Designing a minibinder against a PTS EIIB domain

The target is a PTS EIIB type-2 domain-containing protein from Bacillota, of a family involved in bacterial sugar uptake. The sequence used, possibly one domain of the protein, is: MYNILSICGSGIATSTLVAERLKDGLEELGITELNIQEANVSEAGGLIQNNPPDIIIHTTSLESVNTKDIPSFDAVPILMNINTEPLYEQIAEVLKKK

Its site combines a glycine-containing loop leading into a helix, a hydrophobic patch and several charged side chains. The binder is a helical protein of 82 residues that starts as: SRDVLEEIKEAAREATREARRELREEKEKMSKKDYRKELELAITEKVLEYLKRRYKNMDDLRYAVEIFEENEEDILDEVINQ

Here is the predicted structure of the unmutated complex.
């Protein structure tokens, strides 16, 4: 089971869309045991501290978030469905090393 | 930022008309809560497609997406409840 923290703005619909697309993309690469937790920036630091994820994806700036060197990926391409295949492959590669 | 936000609101109004048309049959098959959720997702997807066509520069696109995300709940409430 891989744990992914998705840090988006305050919007539920964009966060849902990112999570759905990421699940679909990783599933095509054979990664199906996923837990994606969605959070806004204000929640993120506490969640990372209390239950560090395997990776972080984000559509917003992480300048105010202590990511504790957890691998982090820009999810705007996922949200916009632009050139997502290399990103999914990169994420899958990082997850498989866990 | 004010000009981008107003552009997004206009796109959201048009997206709402389109999404309601596309989900016409689904509206009768699901709860009001589930329909609202499907409508929000459909509008959001259409707005993001509009932004992708409108902003070819990635920095401009990121900014527009940020503005939409910061205002998403208010925008969706406005266009769905009108």
């Amino acid at each position: 089971m891989y744990n992914i923290l998705s840090i988006c703005g305050s919007g539920i619909a964009t966060s849902t869309l990112v999570a759905e697309r990421l699940k679909d993309g990783l599933e095509e690469l054979g990664i199906t045991e996923l837990n994606i937790q969605e959070a806004n920036v204000s929640e993120a630091g506490g969640l990372i501290q209390n239950n560090p994820p395997d990776i972080i994806i984000h559509t917003t700036s992480l300048e105010s978030v202590n990511t504790k060197d957890i691998p982090s990926f820009d999810a705007v391409p996922i949200l916009m469905n632009i050139n997502t295949e290399p990103l999914y492959e990169q994420i899958a590669e990082v997850l498989k090393k866990k | 930022s004010r000009d981008v936000l107003e552009e997004i609101k206009e796109a959201a109004r048009e997206a709402t008309r389109e999404a309601r048309r596309e989900l016409r049959e689904e509206k009768e098959k699901m709860s009001k809560k589930d329909y609202r959720k499907e409508l929000e997702l459909a509008i959001t997807e259409k707005v993001l497609e509009y932004l992708k066509r409108r902003y070819k520069n990635m920095d401009d696109l990121r900014y527009a997406v940020e503005i939409f995300e910061e205002n998403e709940e208010d925008i969706l409430d406005e266009v769905i409840n009108q």

All structures here are computed, and each effect on binding is a model's judgment of the interface, not a measurement. Every round alters the working design, the best binder so far.

Round 1 changes glutamate 72 to leucine in the binder's third helix. The glutamate hydrogen-bonds to the backbone of target Ile12, Ala13 and Thr14, and to the Thr14 side chain. The model expects binding to fall. Leucine only grazes this segment, probably because it cannot replace a carboxylate that accepts hydrogen bonds at the start of a helix.

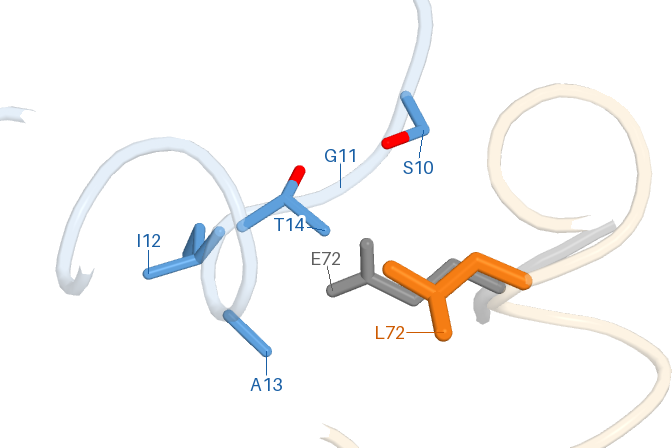
Glutamate 72 to leucine beside target Gly11 to Thr14, with the old side chain gray, the new orange and the target's residues blue. Throughout, dashed lines are the polar contacts of just the one model drawn; only those that persist from model to model count as bonds in the text.

Round 2 changes threonine 44, which rests on target Ala13 from the binder's second helix, to isoleucine. The computed call on binding is unfavorable. Isoleucine still meets Ala13, but binder Phe68 and Glu69 lose contact with target Thr14, suggesting that the extra bulk disturbs the neighboring fit.

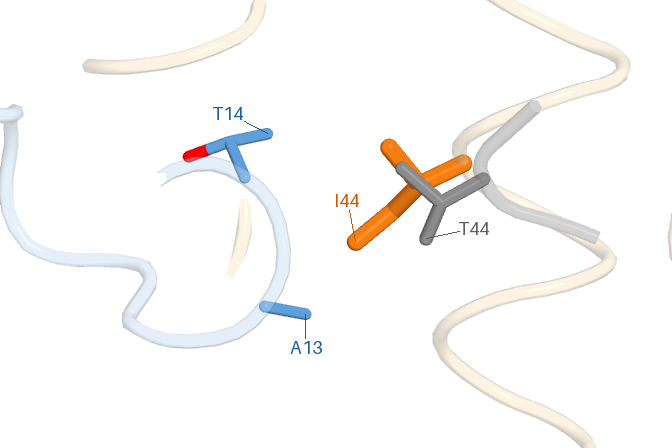
Threonine 44 to isoleucine beside target Ala13 and Thr14.

Round 3 changes phenylalanine 68 to threonine and glutamate 69 to glutamine. Both old residues touch target Thr14, and the glutamate hydrogen-bonds to target Gly9 and Thr59. Predicted recognition of the target improves, and this becomes the working design. Thr68 has no steady contact, while Gln69 gives up Gly9, keeps Thr14 and Thr59, and reaches target Leu79. A neutral amide may suit this partly hydrophobic spot, though either replacement could be responsible.

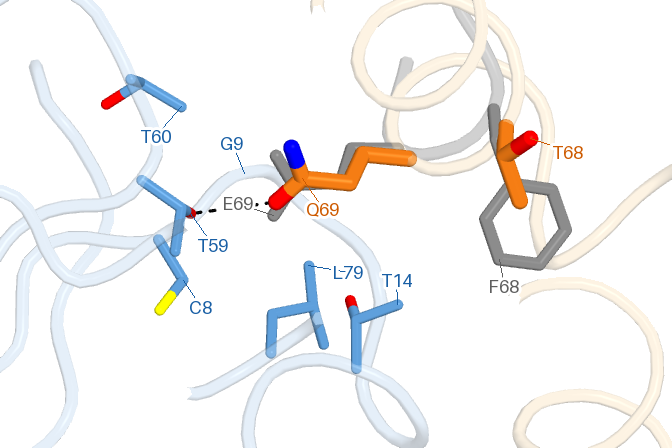
Phenylalanine 68 to threonine and glutamate 69 to glutamine near target Thr14, Thr59 and Leu79.

Round 4 changes leucine 48 to phenylalanine and lysine 52 to asparagine in the second helix. The leucine lies against target Leu79 and Met80; the lysine bonds to the Met80 backbone and touches target Ile82. If you make both replacements, predicted binding stays put, so neither is kept. Phe48 covers the same residues, and Asn52 touches Met80 and Ile82 without the hydrogen bond. The patch seems to tolerate a larger hydrophobic group here.

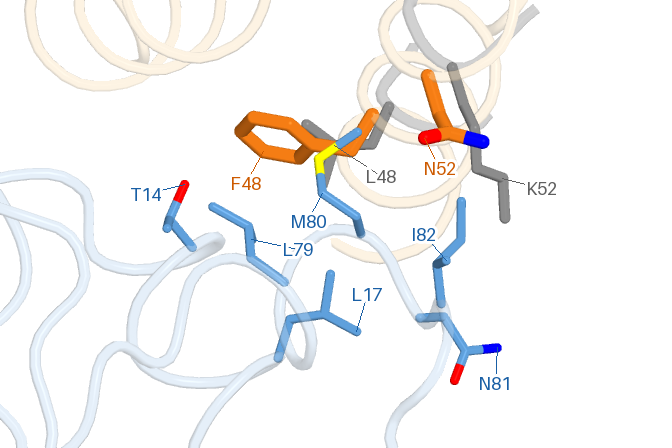
Leucine 48 to phenylalanine and lysine 52 to asparagine near target Leu79, Met80 and Ile82.

Round 5 changes lysine 37, a second-helix residue with no steady target contact, to arginine. This leaves the modelled hold on the target as it was, and lysine stays. Arginine keeps the charge and merely brushes target Thr16, apparently too little to matter.

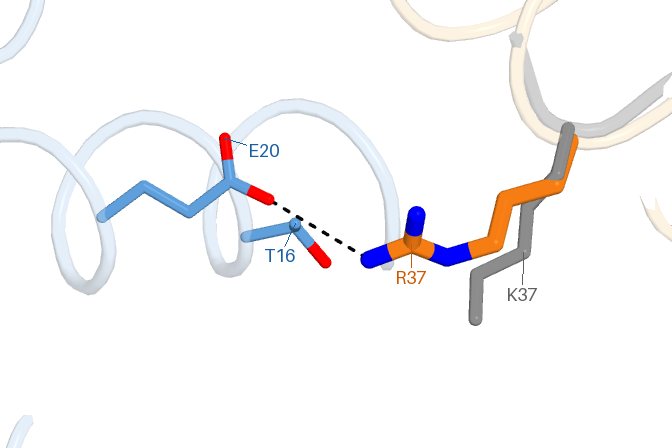
Lysine 37 to arginine near target Thr16 and Glu20.

Round 6 changes lysine 52 to methionine and glutamate 72 to lysine. The old residues bond to the target backbone, at Met80 and at Ile12 to Thr14 respectively. The model expects binding to fall sharply, and cannot place the binder with confidence. The charge reversal is the likelier cause, since the start of a helix favors negative charge.

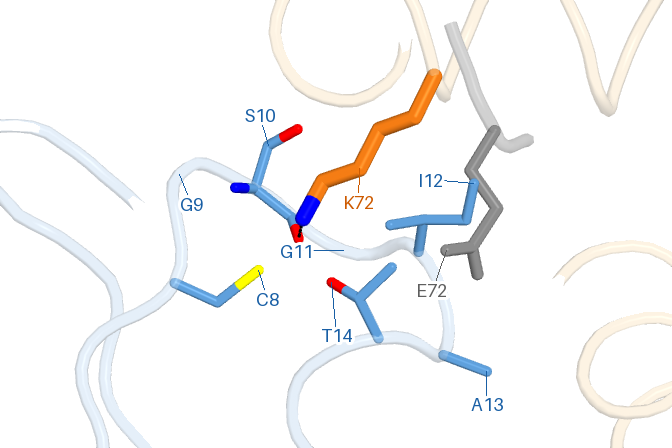
Glutamate 72 to lysine beside target Cys8 to Thr14.

Round 7 changes lysine 52 to tyrosine and arginine 62 to valine. The lysine meets target Met80 and Ile82, while the arginine, on the third helix, forms a salt bridge with target Asp74 and leans on Val76. The computed call is strongly unfavorable. Tyr52 retains only Ile82 and Val62 has no steady partner, so the missing salt bridge is a plausible cause.

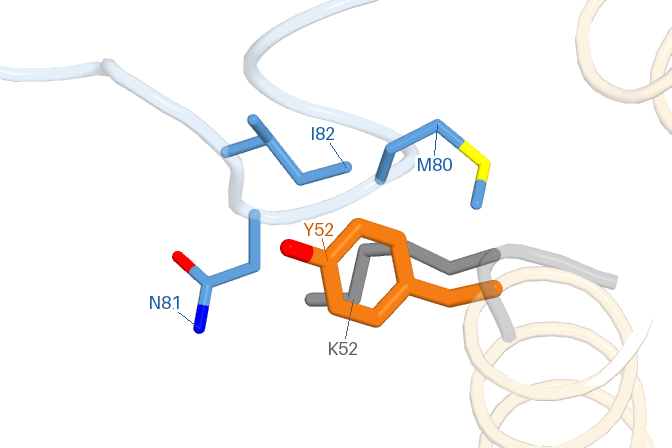
Lysine 52 to tyrosine beside target Met80 and Ile82.

Round 8 changes arginine 20 to lysine, leucine 41 to lysine, lysine 52 to tyrosine and glutamine 69 to glutamate. Binder Arg20 has no steady contact, Leu41 covers target Ala13, Thr16 and Leu17, and the other two bond to target Met80 and Thr59 respectively. Predicted recognition is far poorer than in the working design. Lys41 trades Ala13 and Thr16 for a salt bridge with target Glu20, Tyr52 loses the backbone bond, and Glu69 loses target Leu79. These losses may add up.

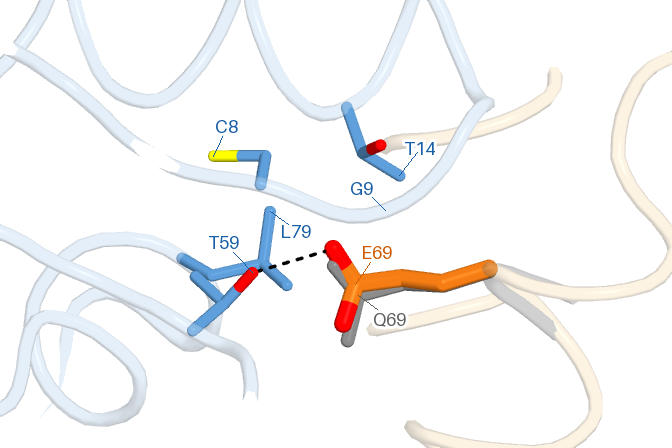
Glutamine 69 to glutamate near target Thr14, Thr59 and Leu79.

Round 9 changes glutamate 28 to glycine, glutamate 40 to aspartate, glutamate 45 to lysine and lysine 52 to alanine. Binder Glu28 has no steady contact, Glu40 grazes target Ala13, Glu45 pairs with target Arg21, and Lys52 bonds to target Met80. If you make all four, predicted binding goes up, and they are carried forward. Gly28 and Asp40 add no contacts, Lys45 rests on target Leu17, and Ala52 hardly reaches Met80 and Ile82. With a salt bridge and a hydrogen bond gone, the contacts do not explain the gain.

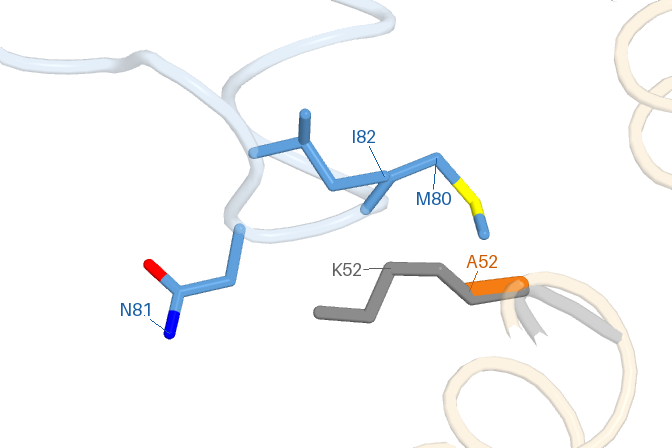
Lysine 52 to alanine beside target Met80 and Ile82.

Round 10 changes leucine 48, which lies on target Leu79 and Met80, to proline. This leaves the modelled hold much looser. The binder shifts, and Pro48 lands on target Ile12, Ala13 and Thr14. Proline lacks the backbone hydrogen that a helix needs, so it probably distorts the second helix while also removing hydrophobic cover.

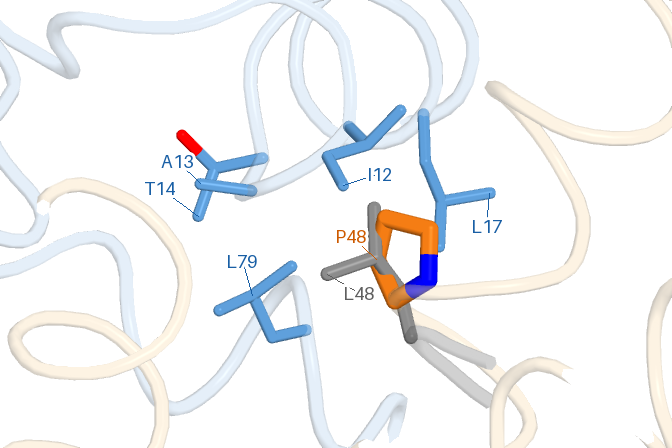
Leucine 48 to proline, with the old binder overlaid on the new pose, near target Ile12 to Thr14 and Leu79.

Round 11 changes threonine 44, still against target Ala13, to valine. The model expects binding to rise, and valine joins the working design. The contact is unchanged, but a methyl replaces a hydroxyl, which likely suits alanine's nonpolar side chain without adding isoleucine's bulk.

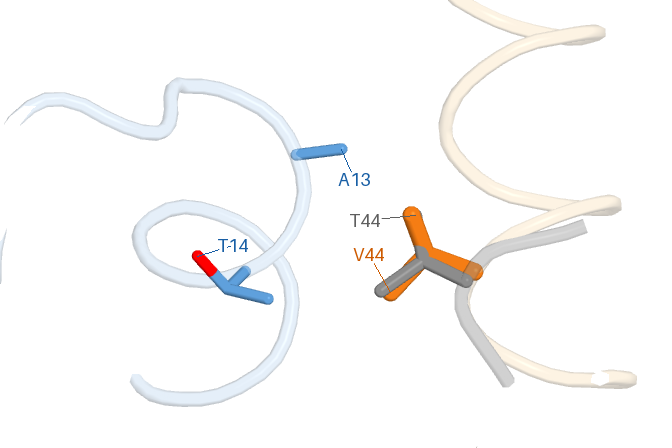
Threonine 44 to valine beside target Ala13 and Thr14.

Round 12 changes lysine 45 to glutamate and glutamine 69 to glutamate. The lysine now only skims target Leu17 and Arg21; the glutamine bonds to both backbone and side chain of target Thr59. The computed call is unfavorable. Glu45 regains the Arg21 salt bridge, while Glu69 exchanges the Thr59 backbone bond for one to target Gly9. Glutamate's inability to donate a hydrogen bond may matter here.

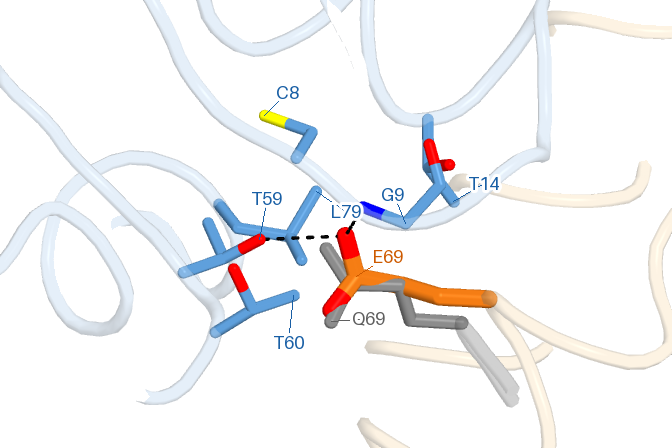
Glutamine 69 to glutamate near target Gly9, Thr14 and Thr59.

Round 13 changes glycine 28 to serine in the first helix and tyrosine 63 to glutamate in the third. Neither old residue steadily touches the target. Predicted recognition is about equal to that of the working design, which stands. The new residues also make no steady contact, presumably the reason little changes.

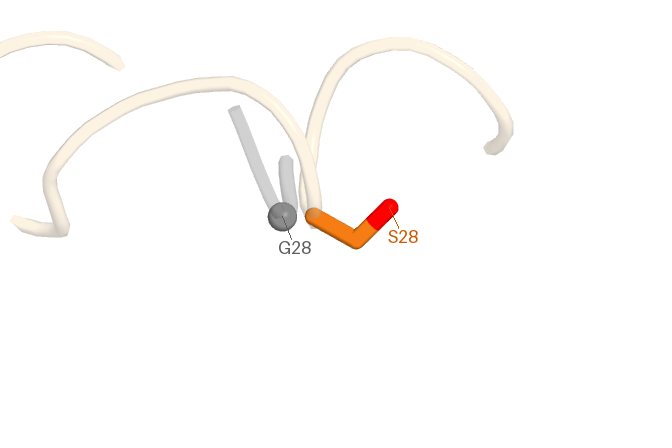
Glycine 28 to serine, with no target residue close enough to draw.

Round 14 changes aspartate 40 to alanine, leucine 48 to glutamate, alanine 52 to valine and arginine 62 to methionine. The leucine touches target Leu79 and the arginine holds target Asp74 and Val76; the others make little or no contact. If you make these replacements, predicted binding goes down steeply. No reliable pose emerges, plausibly because a charge now faces the hydrophobic patch and the salt bridge is gone.

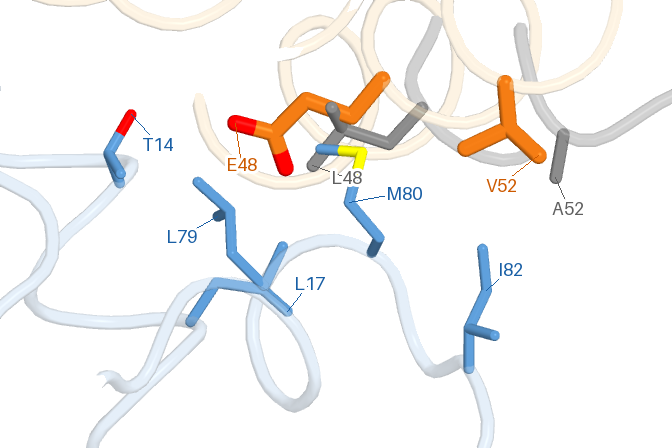
Leucine 48 to glutamate and alanine 52 to valine near target Leu79, Met80 and Ile82.

Round 15 changes alanine 52, now without a steady contact, back to lysine. This leaves the modelled hold about as it was, and alanine stays. Lysine recovers its bond to the target Met80 backbone and its contact with Ile82, so these appear dispensable.

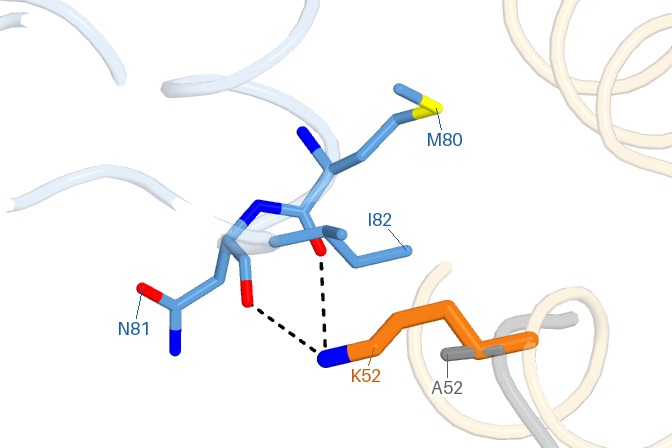
Alanine 52 to lysine beside target Met80 and Ile82.

Round 16 changes alanine 52 to valine and valine 65 to tryptophan. The alanine has no steady partner, while Val65, on the third helix, sits on target Leu79 and Met80. The model expects a large fall in binding. Val52 reaches target Met80 and Ile82, and Trp65 adds target Thr14, but binder Gln69 loses Thr14 and its bond to the Thr59 backbone. The large ring probably crowds that glutamine.

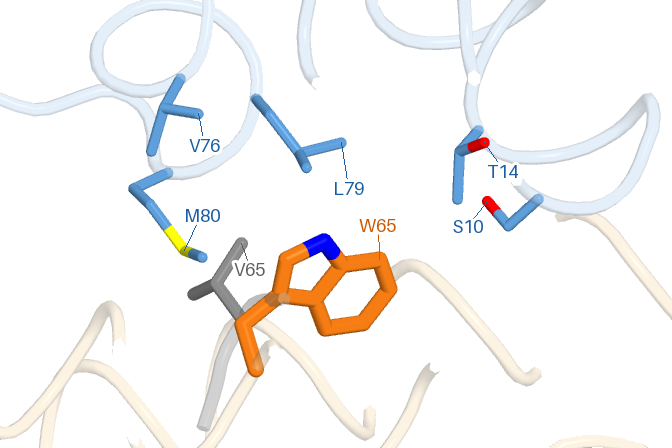
Valine 65 to tryptophan near target Thr14, Leu79 and Met80.

Round 17 changes leucine 41, which covers target Thr16 and Leu17, to lysine, and leucine 61, which touches target Met80, to tyrosine. The computed call is neutral, and neither is adopted. Lys41 swaps its packing for a salt bridge with target Glu20, while Tyr61 adds a bond to the Met80 backbone and reaches target Ile82. Gains and losses may cancel.

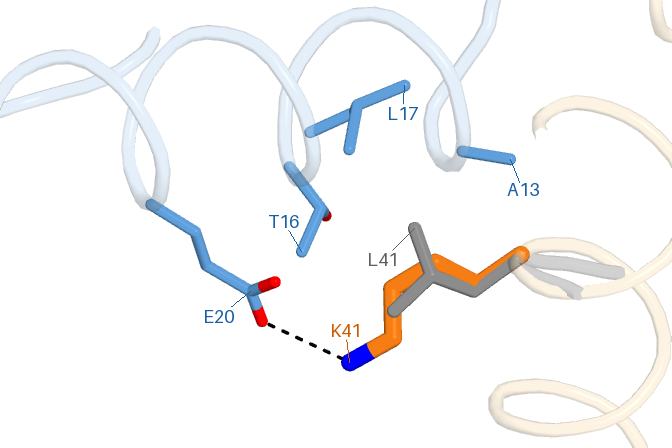
Leucine 41 to lysine near target Thr16, Leu17 and Glu20.

Round 18 changes aspartate 40, which grazes target Ala13, to proline, and arginine 62, the partner of target Asp74 and Val76, to phenylalanine. Predicted recognition is far poorer. Pro40 still grazes Ala13, and Phe62 keeps Val76 but cannot form the salt bridge. That loss, helix strain from proline, or both could be responsible.

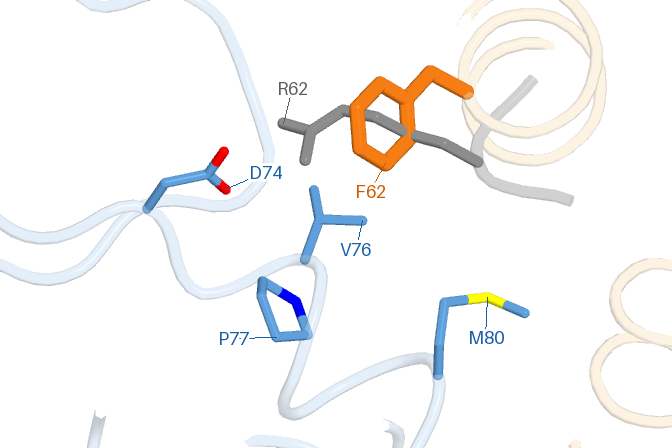
Arginine 62 to phenylalanine near target Asp74 and Val76.

Round 19 changes leucine 41, on target Thr16 and Leu17, to histidine, and leucine 61, on target Met80, to isoleucine. If you make this pair, predicted binding goes down. Ile61 keeps Met80, but His41 gives up its packing for a hydrogen bond to target Glu20, and binder Lys45 comes close to target Arg21. Lost packing and repulsion between like charges may both contribute.

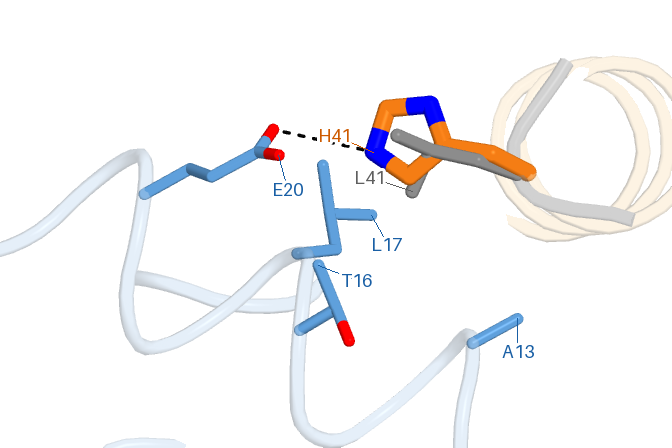
Leucine 41 to histidine near target Thr16, Leu17 and Glu20.

The best design overall comes from round 11, with a confidently modelled interface and far better predicted binding than the start. It carries Gly28, Asp40, Val44, Lys45, Ala52, Thr68 and Gln69, and reads: SRDVLEEIKEAAREATREARRELREEKGKMSKKDYRKELDLAIVKKVLEYLARRYKNMDDLRYAVEITQENEEDILDEVINQ

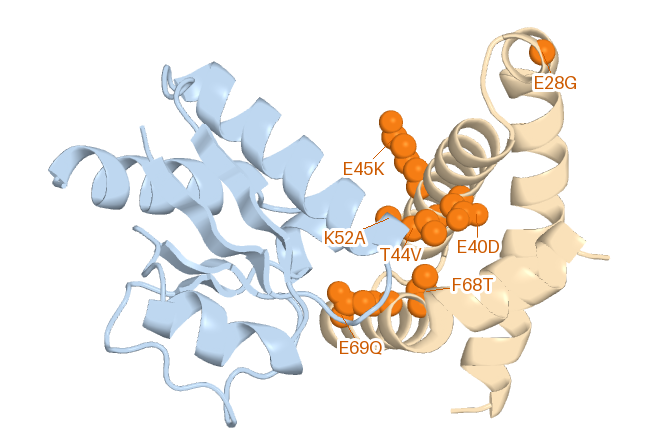
The whole final complex, with the target pale blue, the binder pale orange and side chains that differ from the start as orange spheres.

Against this target, the predictions favor polar anchors on the binder's third helix: Glu72 against the backbone of target Ile12 to Thr14, Gln69 at target Thr59, and Arg62 paired with target Asp74. Only position 72 is tested alone, so the other two rest on combined replacements.

Around these anchors, the predictions favor moderately sized hydrophobic side chains: binder Val44 on target Ala13, Leu41 on target Thr16 and Leu17, and binder Leu48, Met58, Leu61 and Val65 over the target patch of Leu79, Met80 and Ile82. Binder positions 28, 37, 52 and 63 allow some variation. The changes to avoid, on this computed evidence, are proline in the second helix, negative charge at 48, excess bulk at 44 or 65, and loss of the carboxylate at 72 or the arginine at 62.